# Designing a minibinder against oligoribonuclease

Target, oligoribonuclease from Gammaproteobacteria: MNETNFIWCDLEMTGLDPDIHYPVEIATLITNSRFEIIAEGPDLIIHQPSNVLKKSSPVAKTMHETSGLWDKITSSSISIEEAEIKTLEFLRKHASPGISPMCGNTISQDRRFLIKYMPKLAEFFHYRHLDVTSLKIVYETLEKDKNITFSKKNTHRAMDDIKESVAELNFYLKHMIKQDEIL

Starting binder, 72 residues: MSKKEKIAKAILEGLESLQYSMQKDDKKGMKVAIKYIKEMIDKQYNEIGEPFLDGDAELVYKTIEEAEKILS

Structure prediction before any mutation:
Amino acid sequence: MNETNFIWCDLEMTGLDPDIHYPVEIATLITNSRFEIIAEGPDLIIHQPSNVLKKSSPVAKTMHETSGLWDKITSSSISIEEAEIKTLEFLRKHASPGISPMCGNTISQDRRFLIKYMPKLAEFFHYRHLDVTSLKIVYETLEKDKNITFSKKNTHRAMDDIKESVAELNFYLKHMIKQDEIL
Amino acid sequence: MSKKEKIAKAILEGLESLQYSMQKDDKKGMKVAIKYIKEMIDKQYNEIGEPFLDGDAELVYKTIEEAEKILS
């Protein structure tokens, strides 16, 4: 495995509180050290019973209904444990355990859920984060021309949202860092 | 928990969702959260007979204003 590979993750959840809410979709992908996508992992819709879904936050429920995810959750045959296993099988083909930071947008929230529900997957990442939202904050603070912005669709489907996170990072690299000087 | 307290809790849960959506630049999530918060504020007015002016009301209204500016 190439130790410079980066693991990108996105989790869809029934709400924002891991003590109440549950994961319902997970996707991962791999980039190289230039942040080019080199492998797409499985995009797994995770079964949750109706008593879990009934406790969804109203905002999360509306978003999943709008994205088309809501109806697929109850029909899925994939458990949280199976989703963790299948995800780890993919990651082990492309990265060494404990080396890659967890990459995404506001990714610390996803990590809270992974620590609780998929602890073996959470441990596969280095403890550090590559959080594209931090770069967004810096970019928006420093960029004087408000016409030079990145726009996301945010479909609330895990693989699509990860791909937008990678595209967002590459946008900031192009506009904030001289590429000729990156080794 | 009283009906007023349940509505206030729902408003604050909606605020958390709005702030999360703002962090992720999630315009769809922002719109859904704003709508939900406004519905709960209206519910307090219609069912309790009181405007939402207590506790964290200033933060809630200010955050909605900021989000609506982003959406415009």

All structures here were modeled, so every effect on binding is a prediction, not a measurement.

## 1. E16F and A33V

The starting design served as the first template. Its E16, in helix 1, lay against target L16, while A33, in helix 2, grazed target V59. The predicted effect of E16F with A33V on binding was strongly unfavorable. The mutant had no reliable docked arrangement, and the template was kept. Either larger side chain might have crowded the interface, but their effects could not be separated.

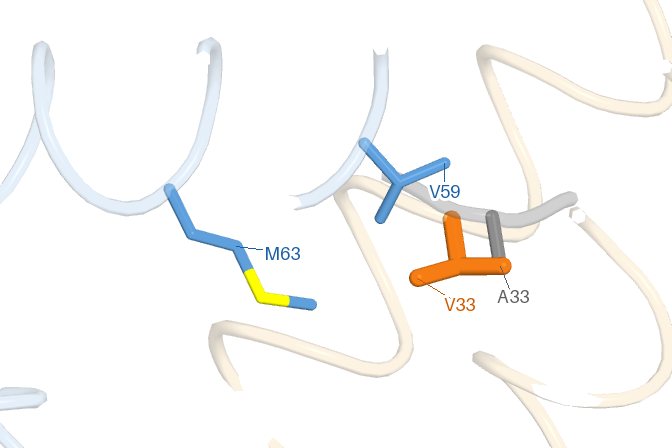
A33V near target V59 and M63, with the old side chain in gray, the new one in orange and target residues in blue. Here and below, any dashes link polar atoms that lie close in one sampled model; the text goes by what most predictions agree on, which may be fewer bonds.

## 2. K24F and D26E

Binder K24, in helix 1, formed a salt bridge with target D10, rested against N105 and made a backbone hydrogen bond to K152. Binder D26, in the following loop, touched target N154 and H156 and hydrogen-bonded to the latter. What K24F and D26E did to modeled binding was weaken it greatly. No convincing complex emerged, and both were dropped. Phenylalanine cannot form a salt bridge, which offered one explanation, though D26E might also have contributed.

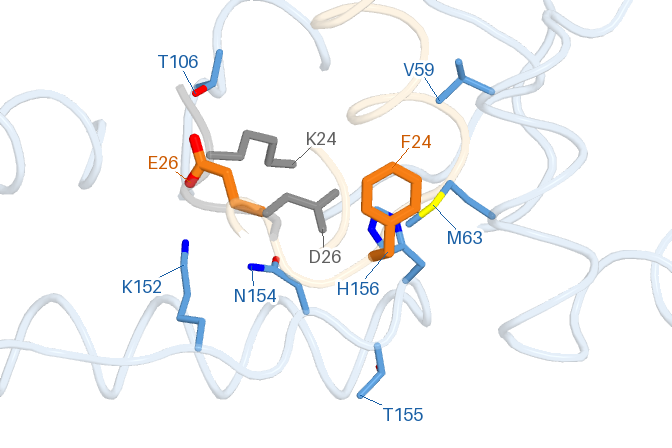
K24F and D26E laid onto the template's pose, with target V59, M63, T106, K152 and N154 to H156.

## 3. K24Y

K24Y alone replaced the lysine that paired with target D10. Against the template, the predicted advantage lay heavily with the template. The mutant could not be placed with confidence. Both aromatic replacements suggested that this acidic site needed a flexible, positively charged partner, for which tyrosine's hydroxyl was no substitute.

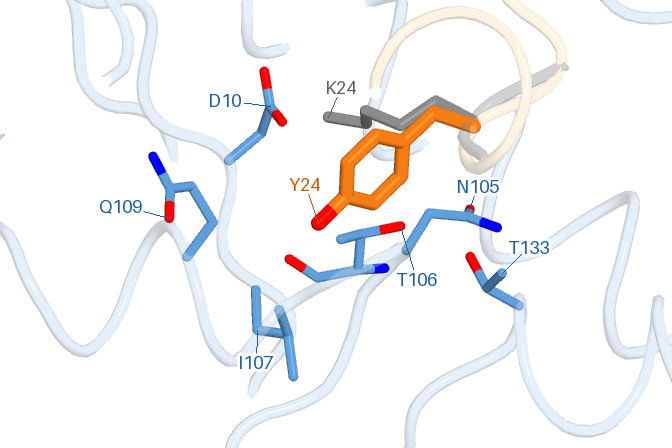
K24Y laid onto the template's pose, with target D10, N105, T106, I107, Q109 and T133.

## 4. A33I

A33I put a larger, branched side chain where alanine had just reached target V59. Its computed effect on binding was very unfavorable. The docking was uncertain, and alanine stayed. The light original contact perhaps concealed a space too tight for isoleucine.

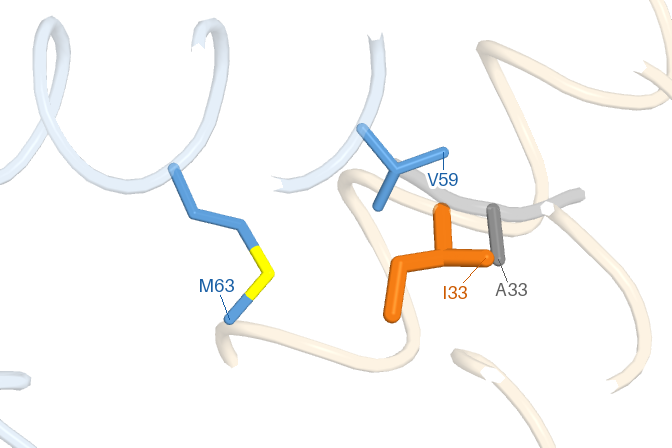
A33I beside target V59 and M63.

## 5. A33L

A33L tested leucine, which branches farther from the backbone and suits helices better, at the same spot by target V59. The mutation was predicted to weaken binding sharply. Again no dependable pose appeared, and the template stood. Size therefore seemed a likelier problem than helix preference.

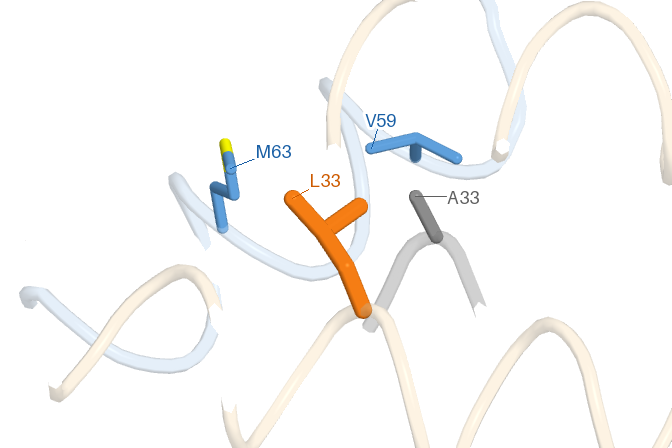
A33L beside target V59 and M63.

## 6. S17E and D25G

Binder S17, in helix 1, touched target V59. Binder D25, in the loop, lay against target K136 and made a backbone hydrogen bond to N154. Between the S17E/D25G mutant and the template, predicted binding favored the mutant, which became the new template.

E17 kept the V59 contact, reached target L16 and hydrogen-bonded to target S57. G25 only brushed its former partners. Glutamate's length plausibly let it combine nonpolar packing with a polar bond at its tip, although glycine might also have helped by relaxing the loop.

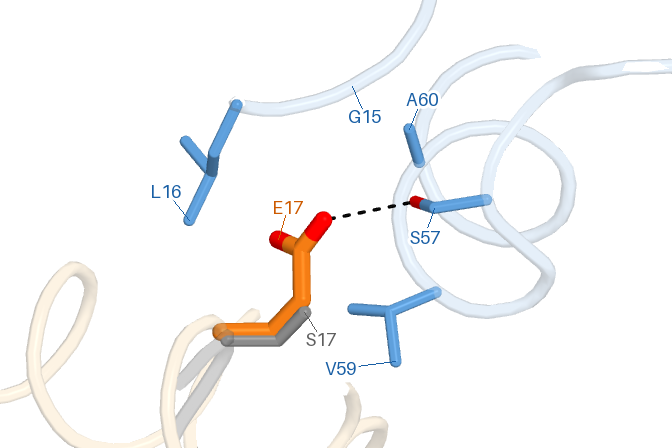
S17E among target G15, L16, S57, V59 and A60.

## 7. A33T

In the new template, A33 sat against target V59. The predicted effect of A33T on binding was unfavorable, so it was not retained. Threonine still touched V59, and the contacts alone did not explain the loss. As with the bulkier replacements, limited room was a reasonable inference.

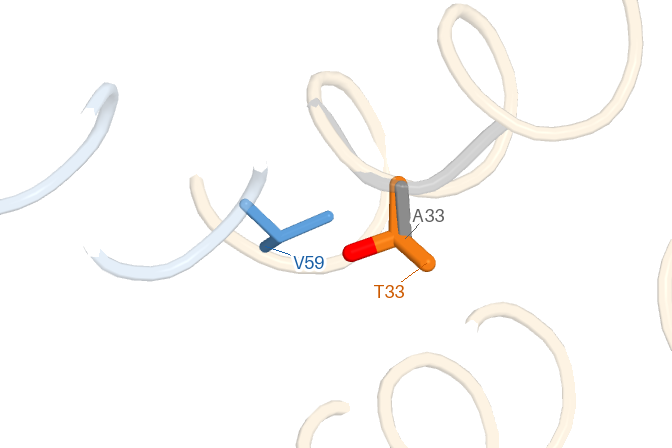
A33T next to target V59.

## 8. G29N and A33D

Binder G29, in helix 2, lightly touched target V59, M63 and H156, one turn from A33 and its contact with V59. What G29N and A33D did to computed binding was weaken it severely. The pair gave no trustworthy pose and was discarded. Larger polar groups probably fitted poorly against valine and methionine, but neither mutation could be blamed individually.

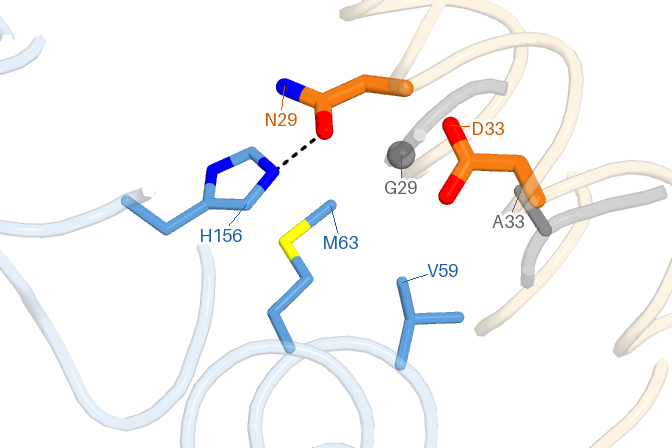
G29N and A33D with target V59, M63 and H156.

## 9. S21F

Binder S21, in helix 1, had no consistent contact with the target. With S21F set against the template, the predicted advantage went to the mutant, and it was carried forward. F21 packed against target V59, and binder E16 regained contact with target L16. The ring likely covered hydrophobic surface that serine was too short to reach.

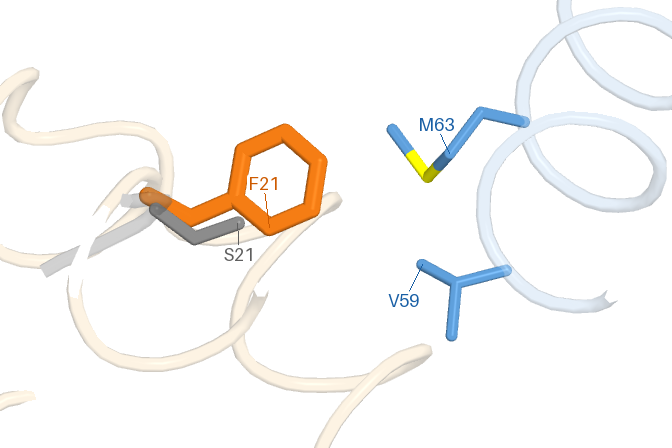
S21F near target V59 and M63.

## 10. K28M and G29A

In helix 2, binder K28 rested on target H156, and G29 skimmed target M63 and H156. The modeled effect of K28M with G29A on binding was unfavorable, and the template remained.

M28 still touched H156, A29 packed against M63, and binder G25 gained a backbone hydrogen bond to target N154. These contacts did not account for the decline. Lost charge at position 28 or crowding at position 29 remained possibilities.

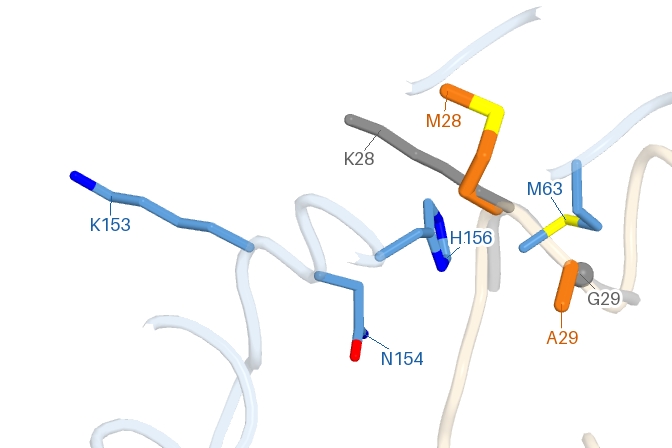
K28M and G29A with target M63, K153, N154 and H156.

## 11. D26T

D26T replaced the loop aspartate that touched target N154 and hydrogen-bonded to H156. What it did to predicted binding was strengthen it, making this mutant the template.

T26 itself made no persistent target contact. However, binder M22 and Q23 gained backbone hydrogen bonds to target K136 and T133, respectively, and binder F21 moved from target V59 to M63. The benefit was probably indirect: giving up the aspartate's contacts may have let the end of helix 1 settle more favorably.

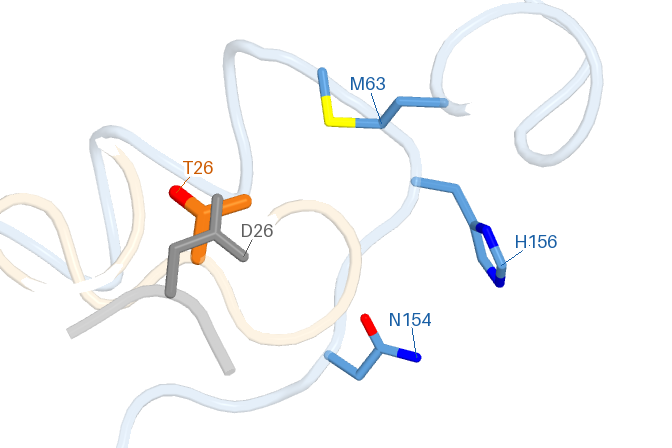
D26T with target M63, N154 and H156.

## 12. E17D

Binder E17 lay against target L16 and V59 and hydrogen-bonded to S57. E17D kept the charge but shortened the side chain by one carbon. In the predicted comparison, the template came out ahead and was retained.

D17 held only the V59 contact. Binder E16 also lost target L16, and binder K24 lost a salt bridge that the template made with target D110. Reach, beyond charge alone, seemed to matter at position 17.

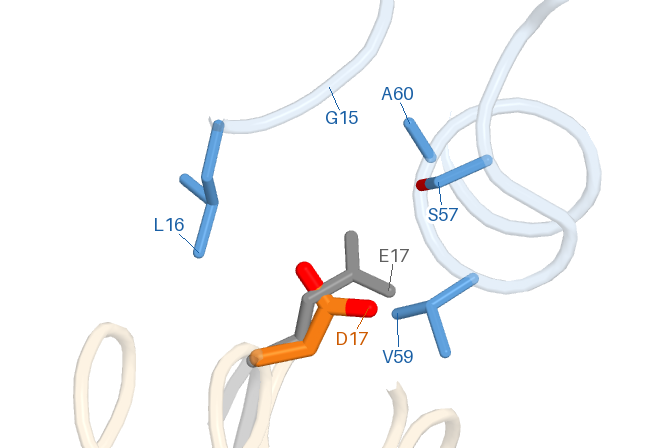
E17D among target G15, L16, S57, V59 and A60.

## 13. Y36E

Binder Y36, in helix 2, packed against target P58 and V59. The expected effect of Y36E on binding was strongly unfavorable, so tyrosine stayed.

E36 kept both contacts and added a hydrogen bond to target T62, but the binder's E16 lost target L16 and its K24 lost target D110. A charged group was presumably a poor replacement for a broad ring lying on proline and valine, even with the extra bond.

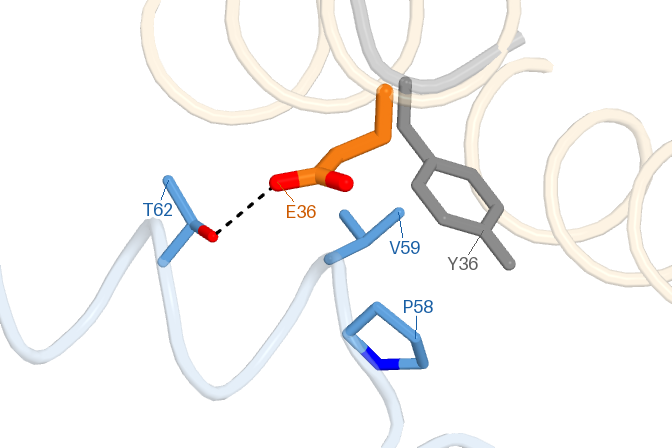
Y36E with target P58, V59 and T62.

## 14. E17T and F21T

Binder E17 spanned target L16, S57 and V59, while F21 rested on target M63. Together, E17T and F21T were predicted to weaken binding greatly, and neither was kept.

T17 touched only V59, and T21 still met M63. The binder shifted, and its V32 and A33 lost contact with target V59. Shortening both helix 1 side chains may have removed support that also positioned helix 2.

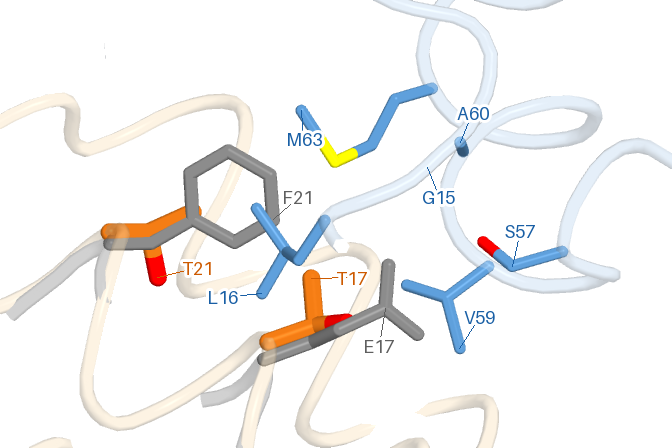
E17T and F21T with target G15, L16, S57, V59, A60 and M63.

## 15. E17S and F21L

E17S restored the original serine in place of the glutamate bonded to target S57, and F21L exchanged the ring on target M63 for an aliphatic group. Between mutant and template, predicted binding favored the template by a wide margin.

S17 retained only target V59, L21 still touched M63, and binder K28 gained contact with target N154. Every shorter replacement for E17 had lost both L16 and S57, a likely part of the cost, though leucine's share could not be isolated.

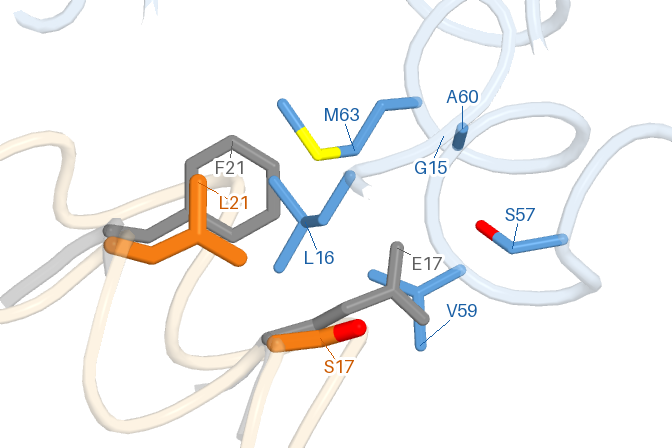
E17S and F21L with target G15, L16, S57, V59, A60 and M63.

## What the target wants from a binder

The best design was mutant 11, carrying S17E, S21F, D25G and D26T. Its modeled interface was confident, and its predicted binding was far better than that of the starting design.

Final binder: MSKKEKIAKAILEGLEELQYFMQKGTKKGMKVAIKYIKEMIDKQYNEIGEPFLDGDAELVYKTIEEAEKILS

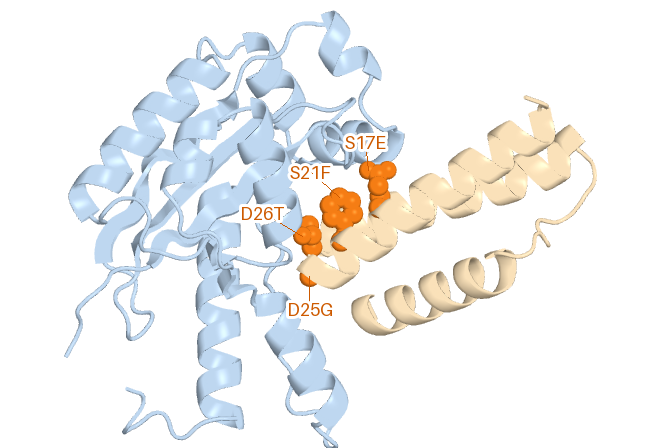
The final complex, with the target in pale blue, the binder in pale orange and the side chains that differ from the start as orange spheres.

On binder helix 1, the predictions favored a long polar side chain at position 17, where glutamate reached target L16, V59 and S57. They favored a large hydrophobic group at 21, with phenylalanine on target M63, and a positive charge at 24, with lysine pairing with target D10 and D110. Binder Y20, never varied, lay against target L16, T106 and Q109. In the loop, threonine at 26 and, less certainly, glycine at 25 were preferred to the original aspartates.

On helix 2, the predictions favored close nonpolar packing around target V59, with alanine at 33 and an aromatic ring at 36. The untested binder V32 covered target V59, T62 and M63. Binder K28 and G29 fared better unchanged, although they were mutated only in pairs.

The changes to avoid, by these predictions, were enlarging position 33, shortening 17, putting an aromatic residue at 24 and putting an acid at 36. An added contact alone was no guarantee of better modeled binding.